Substitutions in a minibinder against a DUF397 domain-containing protein

The target is a DUF397 domain-containing protein from Thermomonosporaceae.

Target sequence: MSQQFQFQTSRACSEGCGGCCVEVATNLAATSGLVALRDSKTGIVNTFTAAEWRDFIAGAKAGQFDI

Starting binder sequence: SSEREERAIGIALAMARNFLGPVREGRRSPEEVVRIVATQFRKLLRMVIGDPEQEALIERLVPEAVRRIRRILREAAAS

Modelled complex:
Amino acid sequence: MSQQFQFQTSRACSEGCGGCCVEVATNLAATSGLVALRDSKTGIVNTFTAAEWRDFIAGAKAGQFDI
Amino acid sequence: SSEREERAIGIALAMARNFLGPVREGRRSPEEVVRIVATQFRKLLRMVIGDPEQEALIERLVPEAVRRIRRILREAAAS
Repeated sequence: MSQQFQFQTSRACSEGCGGCCVEVATNLAATSGLVALRDSKTGIVNTFTAAEWRDFIAGAKAGQFDI
Repeated sequence: SSEREERAIGIALAMARNFLGPVREGRRSPEEVVRIVATQFRKLLRMVIGDPEQEALIERLVPEAVRRIRRILREAAAS
């Protein structure tokens, strides 16, 4: 049974910065333990664990992509 | 605090992990991967923090992350 990352752009990411943003997919964190990041400009995808993502969010003190 | 900064830097190390294979195999150089990860880490920090007054924090975190991932990637290239 296949599952796919569903990338979302940040609410703060806007305007024509020409791909200065990244997209995050948290939809598989609960089931597979994975989070993914995609660079909007290059399309390069990186994956990491949900624990690594939670640590990052705690350190950065942002709420938009909490899991 | 430095603990919170350490937690934030960890994701850059995790991003660099995605490139260990290519670096060990010589398909990407450590310096190329450092540029890729640093760019993505900076973009991610700006997106998540969202506050332009926090640029000093971002510019402190990125060089420290770069120092750590460069060391790891160079070791992988030498293995």

All structures and binding effects described here are computed, not measured.

R17Q is predicted to make the binder inferior to its parent, the best design so far. On binder helix 1, R17 forms a salt bridge with target E52, whereas neutral Q17 finds no lasting partner. The lost charge pairing probably explains the decline, and R17 stays.

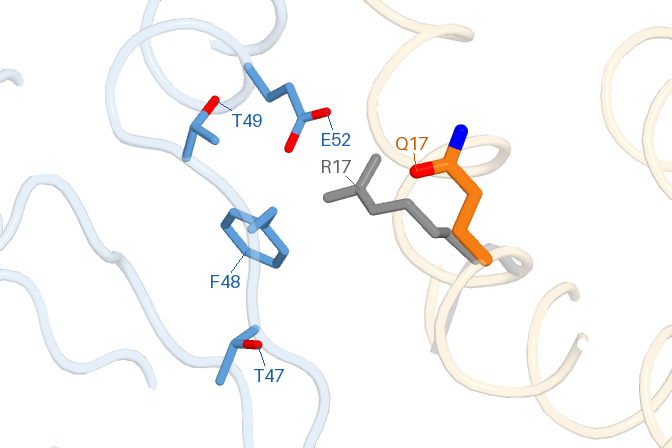
R17Q near target T47, F48, T49 and E52, with the old side chain gray, the new one orange and target residues blue. Throughout, dashed lines are the polar contacts of just the one model drawn; the text goes by what most predictions agree on, which may be fewer bonds.

The F19I/I36R mutant is expected to grip the target far less tightly. In the parent, F19 on helix 1 rests against target N46, and I36 on helix 2 against target I44. The mutant cannot be placed reliably on the target, so its contacts offer no explanation.

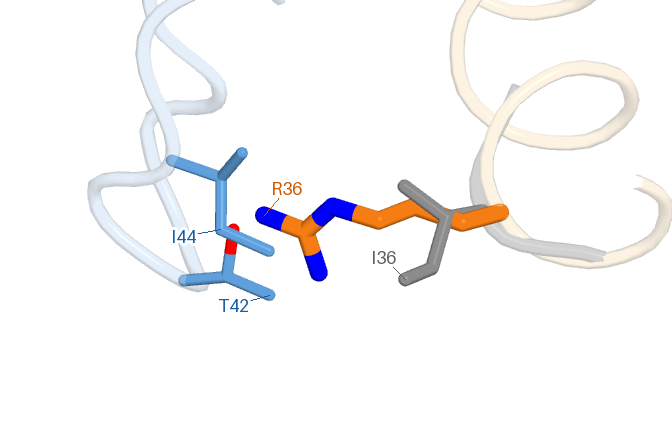
I36R, laid onto the parent's pose, beside target T42 and I44.

R7L brings essentially no predicted change and is not kept. Both arginine and leucine at this helix 1 position lie against target D55, suggesting that a positive charge is dispensable here.

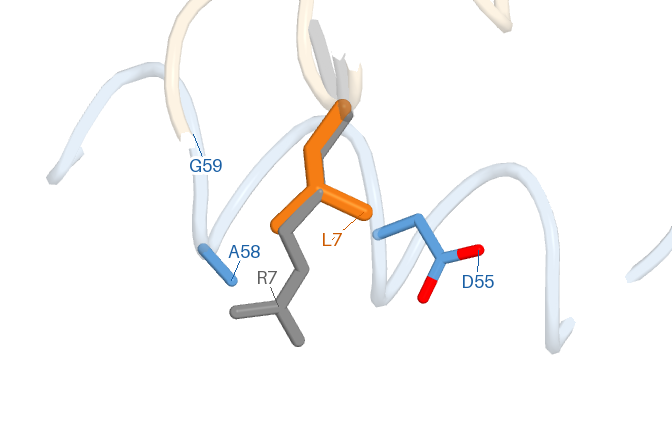
R7L with target D55, A58 and G59.

N18S is modelled as affinity-lowering. Binder N18, on helix 1, contacts target N46 and hydrogen-bonds to the backbone of target T47. Serine only grazes N46 and appears too short to make that bond.

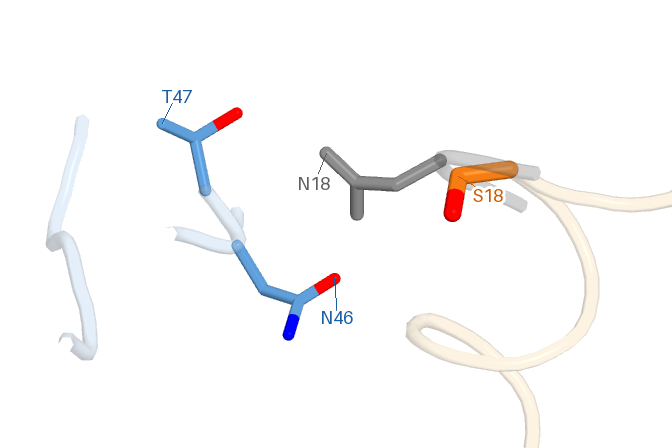
N18S beside target N46 and T47.

Of the parent and R7Y/F19R, the better predicted binder is the parent, by a wide margin. The replaced residues contact target D55 and N46, respectively, and the mutant has no dependable binding geometry. Both mutants that replace binder F19 fare badly, but neither isolates its contribution.

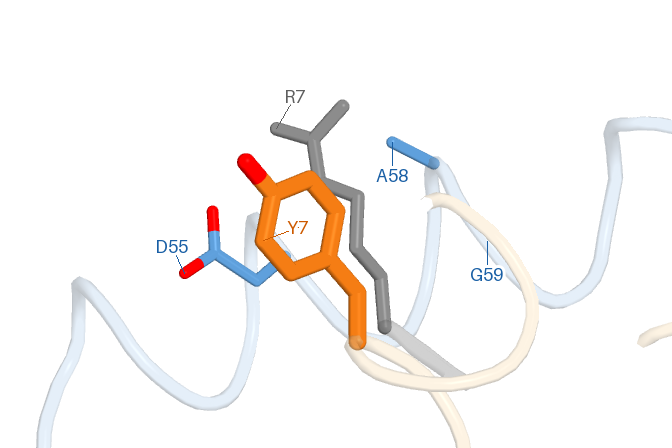
R7Y near target D55, A58 and G59.

The R7K/M47Q mutant is predicted to bind better and becomes the parent. Binder K7 keeps the contact with target D55. On helix 2, M47 lies against target S10, V22 and F65, while Q47 meets target C13, C21 and V22 and hydrogen-bonds to the V22 backbone. An amide can satisfy an exposed backbone group, a plausible benefit, although the two substitutions are not tested separately.

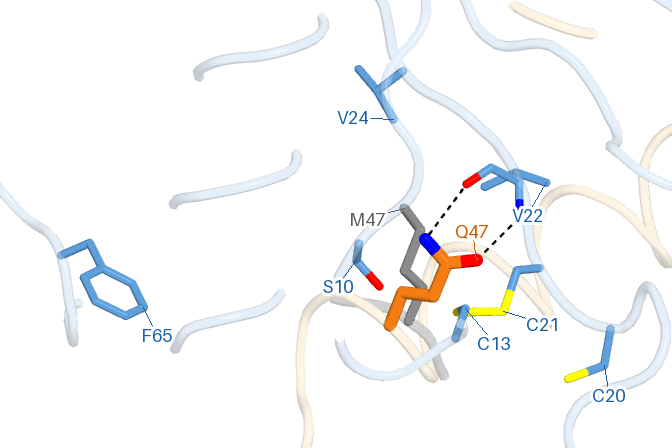
M47Q among target S10, C13, C21, V22 and F65.

N18Q leaves computed binding on par with the parent, and N18 is retained. The longer amide preserves both the packing against target N46 and the bond to the target T47 backbone, which may be why it is tolerated where serine is not. The salt bridge from binder R17 to target E52 disappears, however, and the contacts do not explain why this carries no net cost.

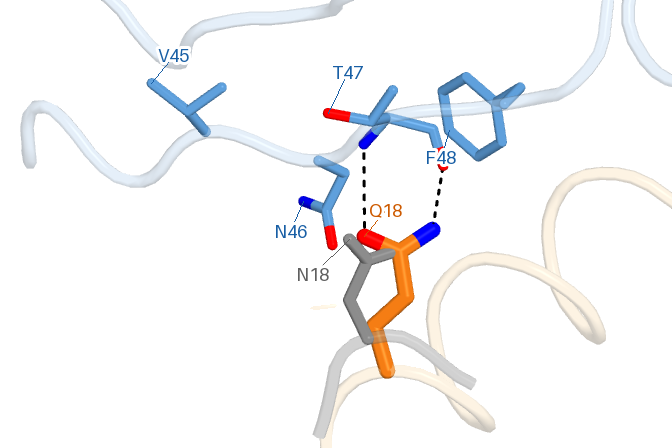
N18Q with target V45, N46, T47 and F48.

The I36M mutant is expected to hold the target less tightly. Binder I36 sits against target I44, which methionine only brushes. The branched, less flexible isoleucine may fit this hydrophobic contact better.

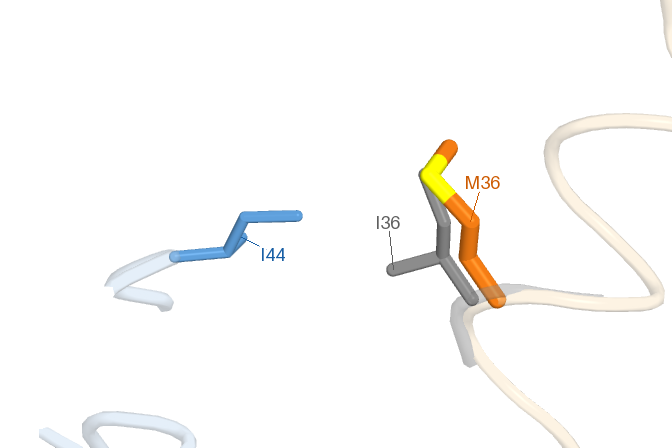
I36M beside target I44.

K43Q/L44M is a predicted regression. On helix 2, K43 forms a salt bridge with target D39, hydrogen-bonds to the target G19 backbone and runs along C20, C21 and V22. The shorter, neutral Q43 keeps only glancing contact with C20 and V22. Binder M44 retains the leucine's contacts with target L37, W53 and F56 but loses V22. Either change could contribute.

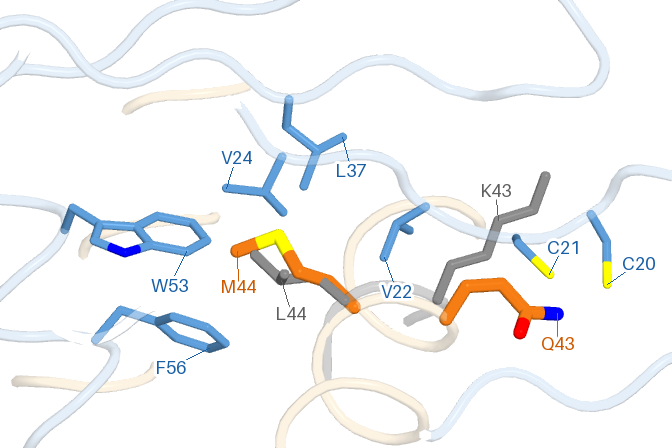
K43Q/L44M among target C20, C21, V22, L37, W53 and F56.

N18E/F41W is modelled as strongly affinity-lowering. Binder E18 keeps the asparagine's contacts and adds hydrogen bonds with target N46 and T47, while position 41 on helix 2 only skims target F56 with either ring. Elsewhere, binder F19 loses its packing and binder Q40 its hydrogen bond with N46. The added charge or bulk may disturb this region, but the contacts do not readily account for so large a decline.

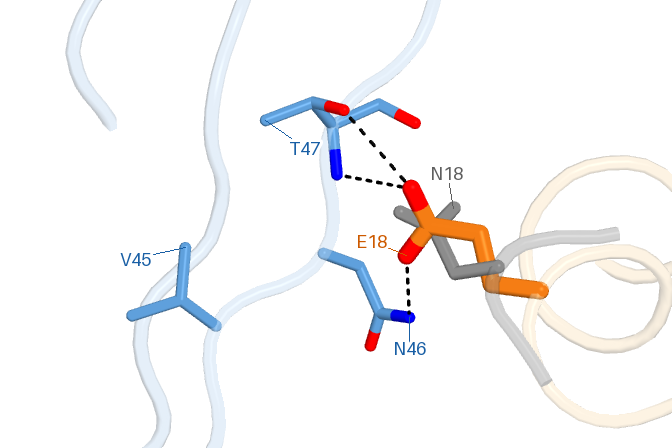
N18E near target V45, N46 and T47.

Between the parent and M15I, neither is predicted to bind appreciably better, so M15 stays. Both side chains reach from helix 1 to target N46, and isoleucine also meets target F48 without evident benefit.

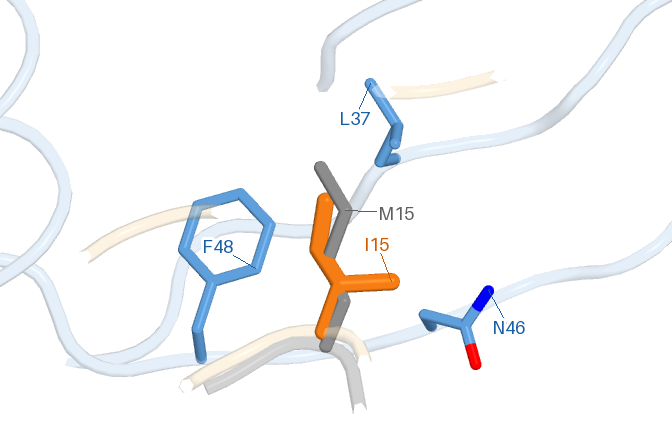
M15I with target L37, N46 and F48.

The I11M/F41M mutant binds worse in the model. On helix 1, M11 contacts the same target aromatics as I11, namely F48, W53 and F56, while binder M41 gives up a marginal contact with F56. Flexible methionines may pack less snugly, but the effect cannot be assigned to either position.

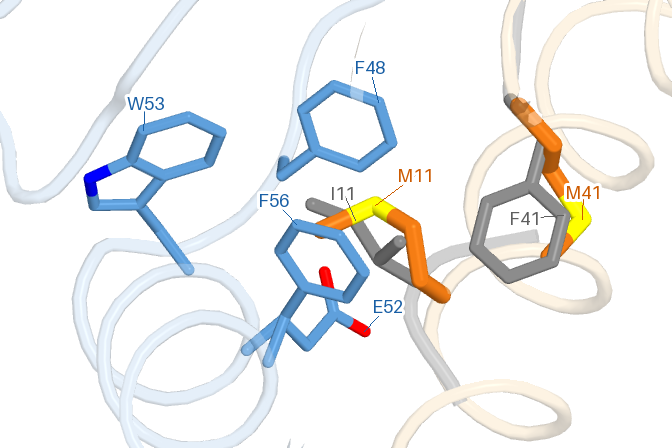
I11M/F41M near target F48, E52, W53 and F56.

Q40M is predicted to make the binder superior to the parent and is carried forward. On helix 2, Q40 contacts target L37 and D39 and hydrogen-bonds to N46. Methionine forgoes that bond but lies across target V22, L37, R38, D39 and N46, and binder M15 regains contact with L37. Broader nonpolar packing apparently outweighs the hydrogen bond.

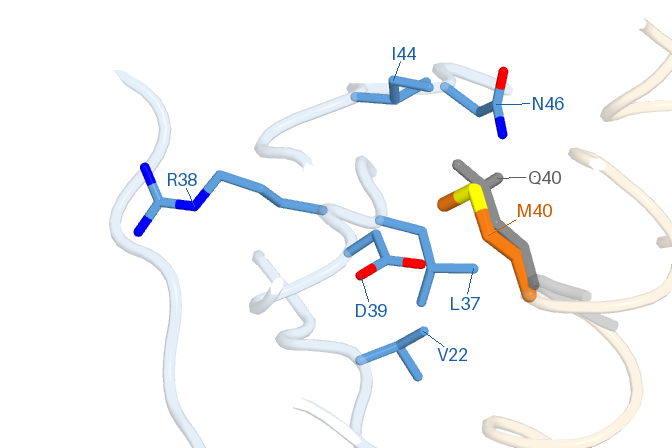
Q40M among target V22, L37, R38, D39 and N46.

The I11W/K43H mutant is expected to grip far less tightly, and its placement on the target is uncertain. Tryptophan may crowd the target aromatics around binder I11, and histidine, shorter and mostly neutral, is unlikely to reproduce the lysine's bonds to target D39 and G19. Neither explanation is tested alone.

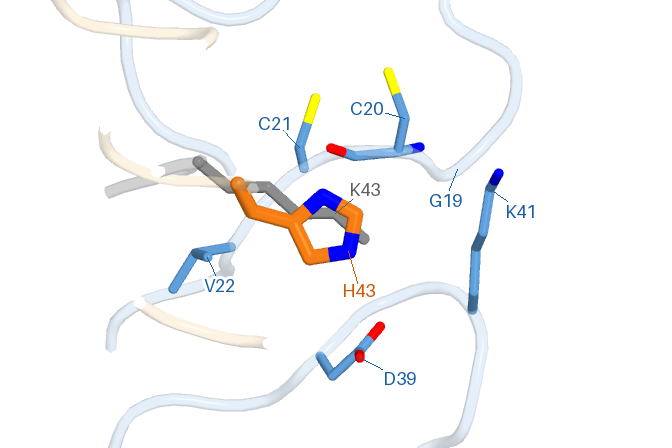
K43H near target G19, C20, C21, V22 and D39.

R17M is a computed step down from the parent. Like glutamine, methionine loses the salt bridge to target E52 and makes no stable contact in its place. Similar results for a polar and a nonpolar replacement point to the positive charge as the useful feature.

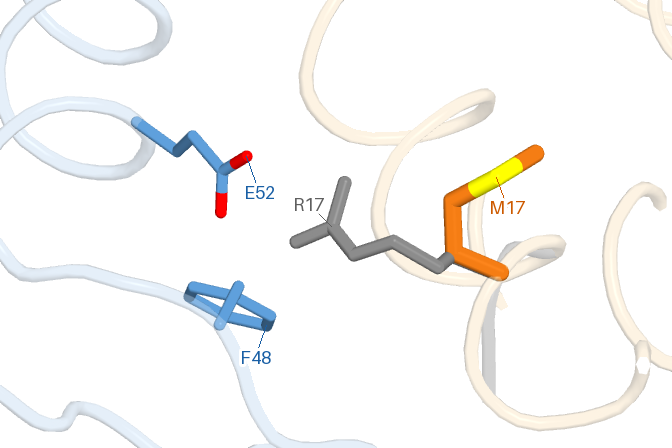
R17M beside target F48 and E52.

M40F/V48D is predicted to lower affinity sharply, and no trustworthy complex emerges. In the parent, M40 lies across the target strands, and V48 on helix 2 meets target F56, I57 and K61. A rigid ring may not fit the first site, and a carboxylate would be costly to bury at the second, but their separate effects are unknown.

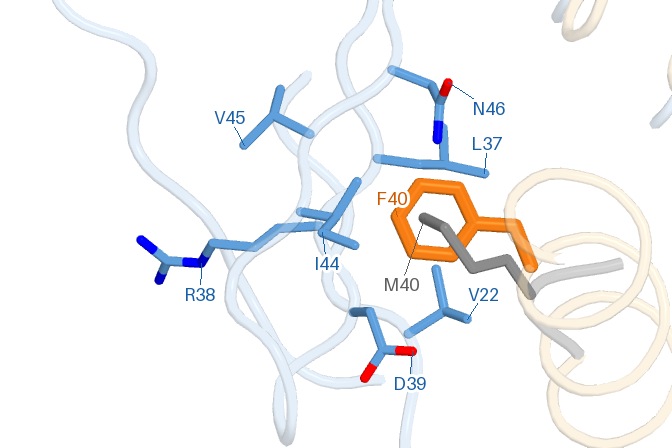
M40F among target V22, L37, R38, D39, I44 and N46.

Of the parent and A8M/V48L, the better predicted binder is the mutant, which becomes the new parent. On helix 1, A8 scarcely reaches target F56, G59 and A60, whereas M8 settles against them. Binder L48 keeps the valine's contact with target F56 and trades I57 and K61 for W53, A62 and F65. Both larger side chains plausibly fill space around the target helix, and the gain belongs to the pair.

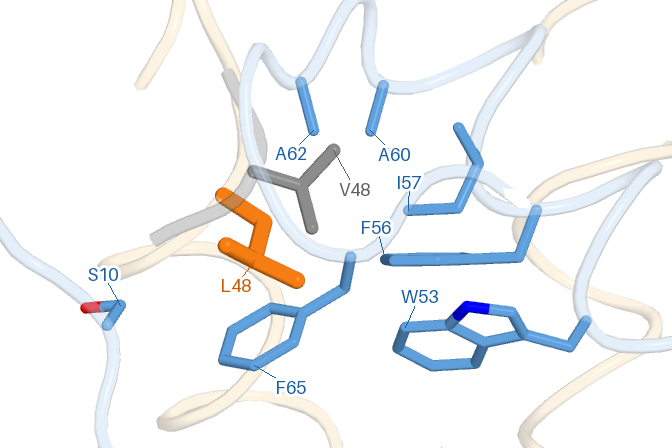
V48L among target W53, F56, I57, A62 and F65.

The Q47W mutant is predicted to bind worse. In this parent, Q47 hydrogen-bonds to target S10 and the V22 backbone and rests against C21 and V22. Tryptophan loses those bonds and only grazes target S10, A12, C13 and V22, suggesting that a slender polar side chain suits this site better than a bulky ring.

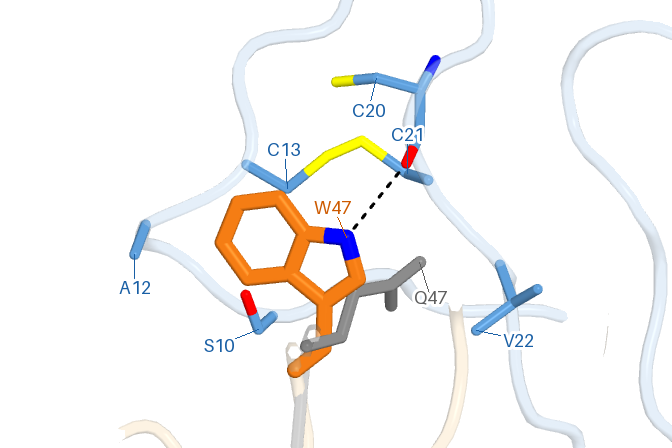
Q47W near target S10, A12, C13, C21 and V22.

M40Q makes the binder inferior to the parent in the model. The reversion restores the hydrogen bond to target N46 but loses packing against target R38, I44 and N46. This agrees with the earlier preference for methionine, which is retained.

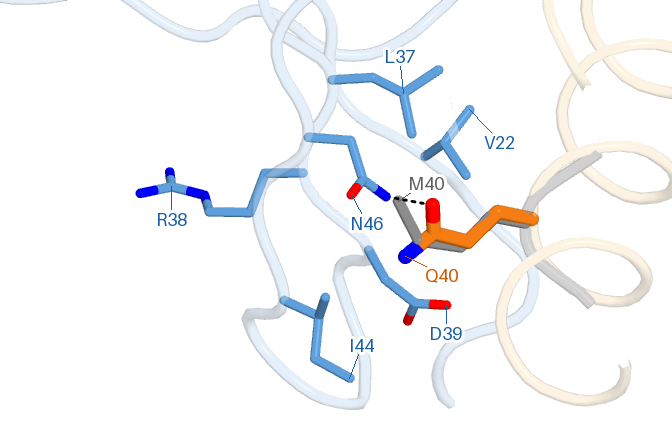
M40Q among target L37, R38, D39, I44 and N46.

The best design overall carries R7K/A8M/Q40M/M47Q/V48L. It is predicted to bind far better than the starting design, and its interface is modelled with confidence.

Final binder sequence: SSEREEKMIGIALAMARNFLGPVREGRRSPEEVVRIVATMFRKLLRQLIGDPEQEALIERLVPEAVRRIRRILREAAAS

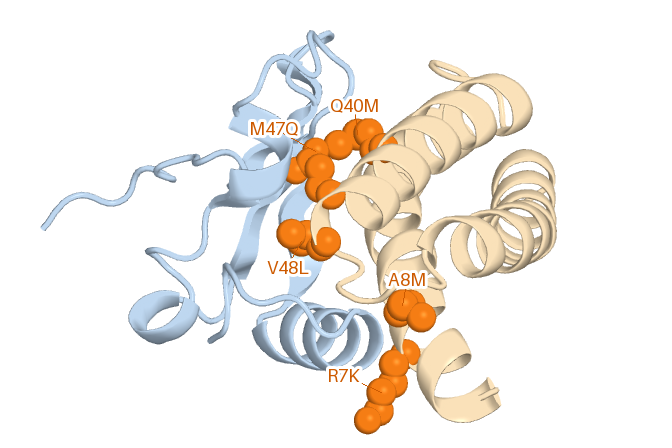
The final complex, with the target pale blue, the binder pale orange and side chains that differ from the start as orange spheres.

The predictions favor a binder that covers target F48, W53, F56 and their surroundings with medium-sized nonpolar side chains, here M8, I11, L44 and L48. Over the target strands, they favor methionine at binder position 40 and isoleucine at 36. Around this core, they favor polar residues with specific partners: binder R17 for target E52, binder K43 for target D39 and the G19 backbone, and amides at binder positions 18 and 47 for the target backbone at T47 and V22. Binder position 7 tolerates leucine, 15 isoleucine and 18 glutamine.

The predictions disfavor removing the charge at binder position 17, shortening 18 to serine and placing tryptophan at 47. Replacing binder I11, F19, F41, K43 or L44, adding charge at 18, 36 or 48, and putting a ring at 40 also look risky, although that evidence comes only from paired substitutions.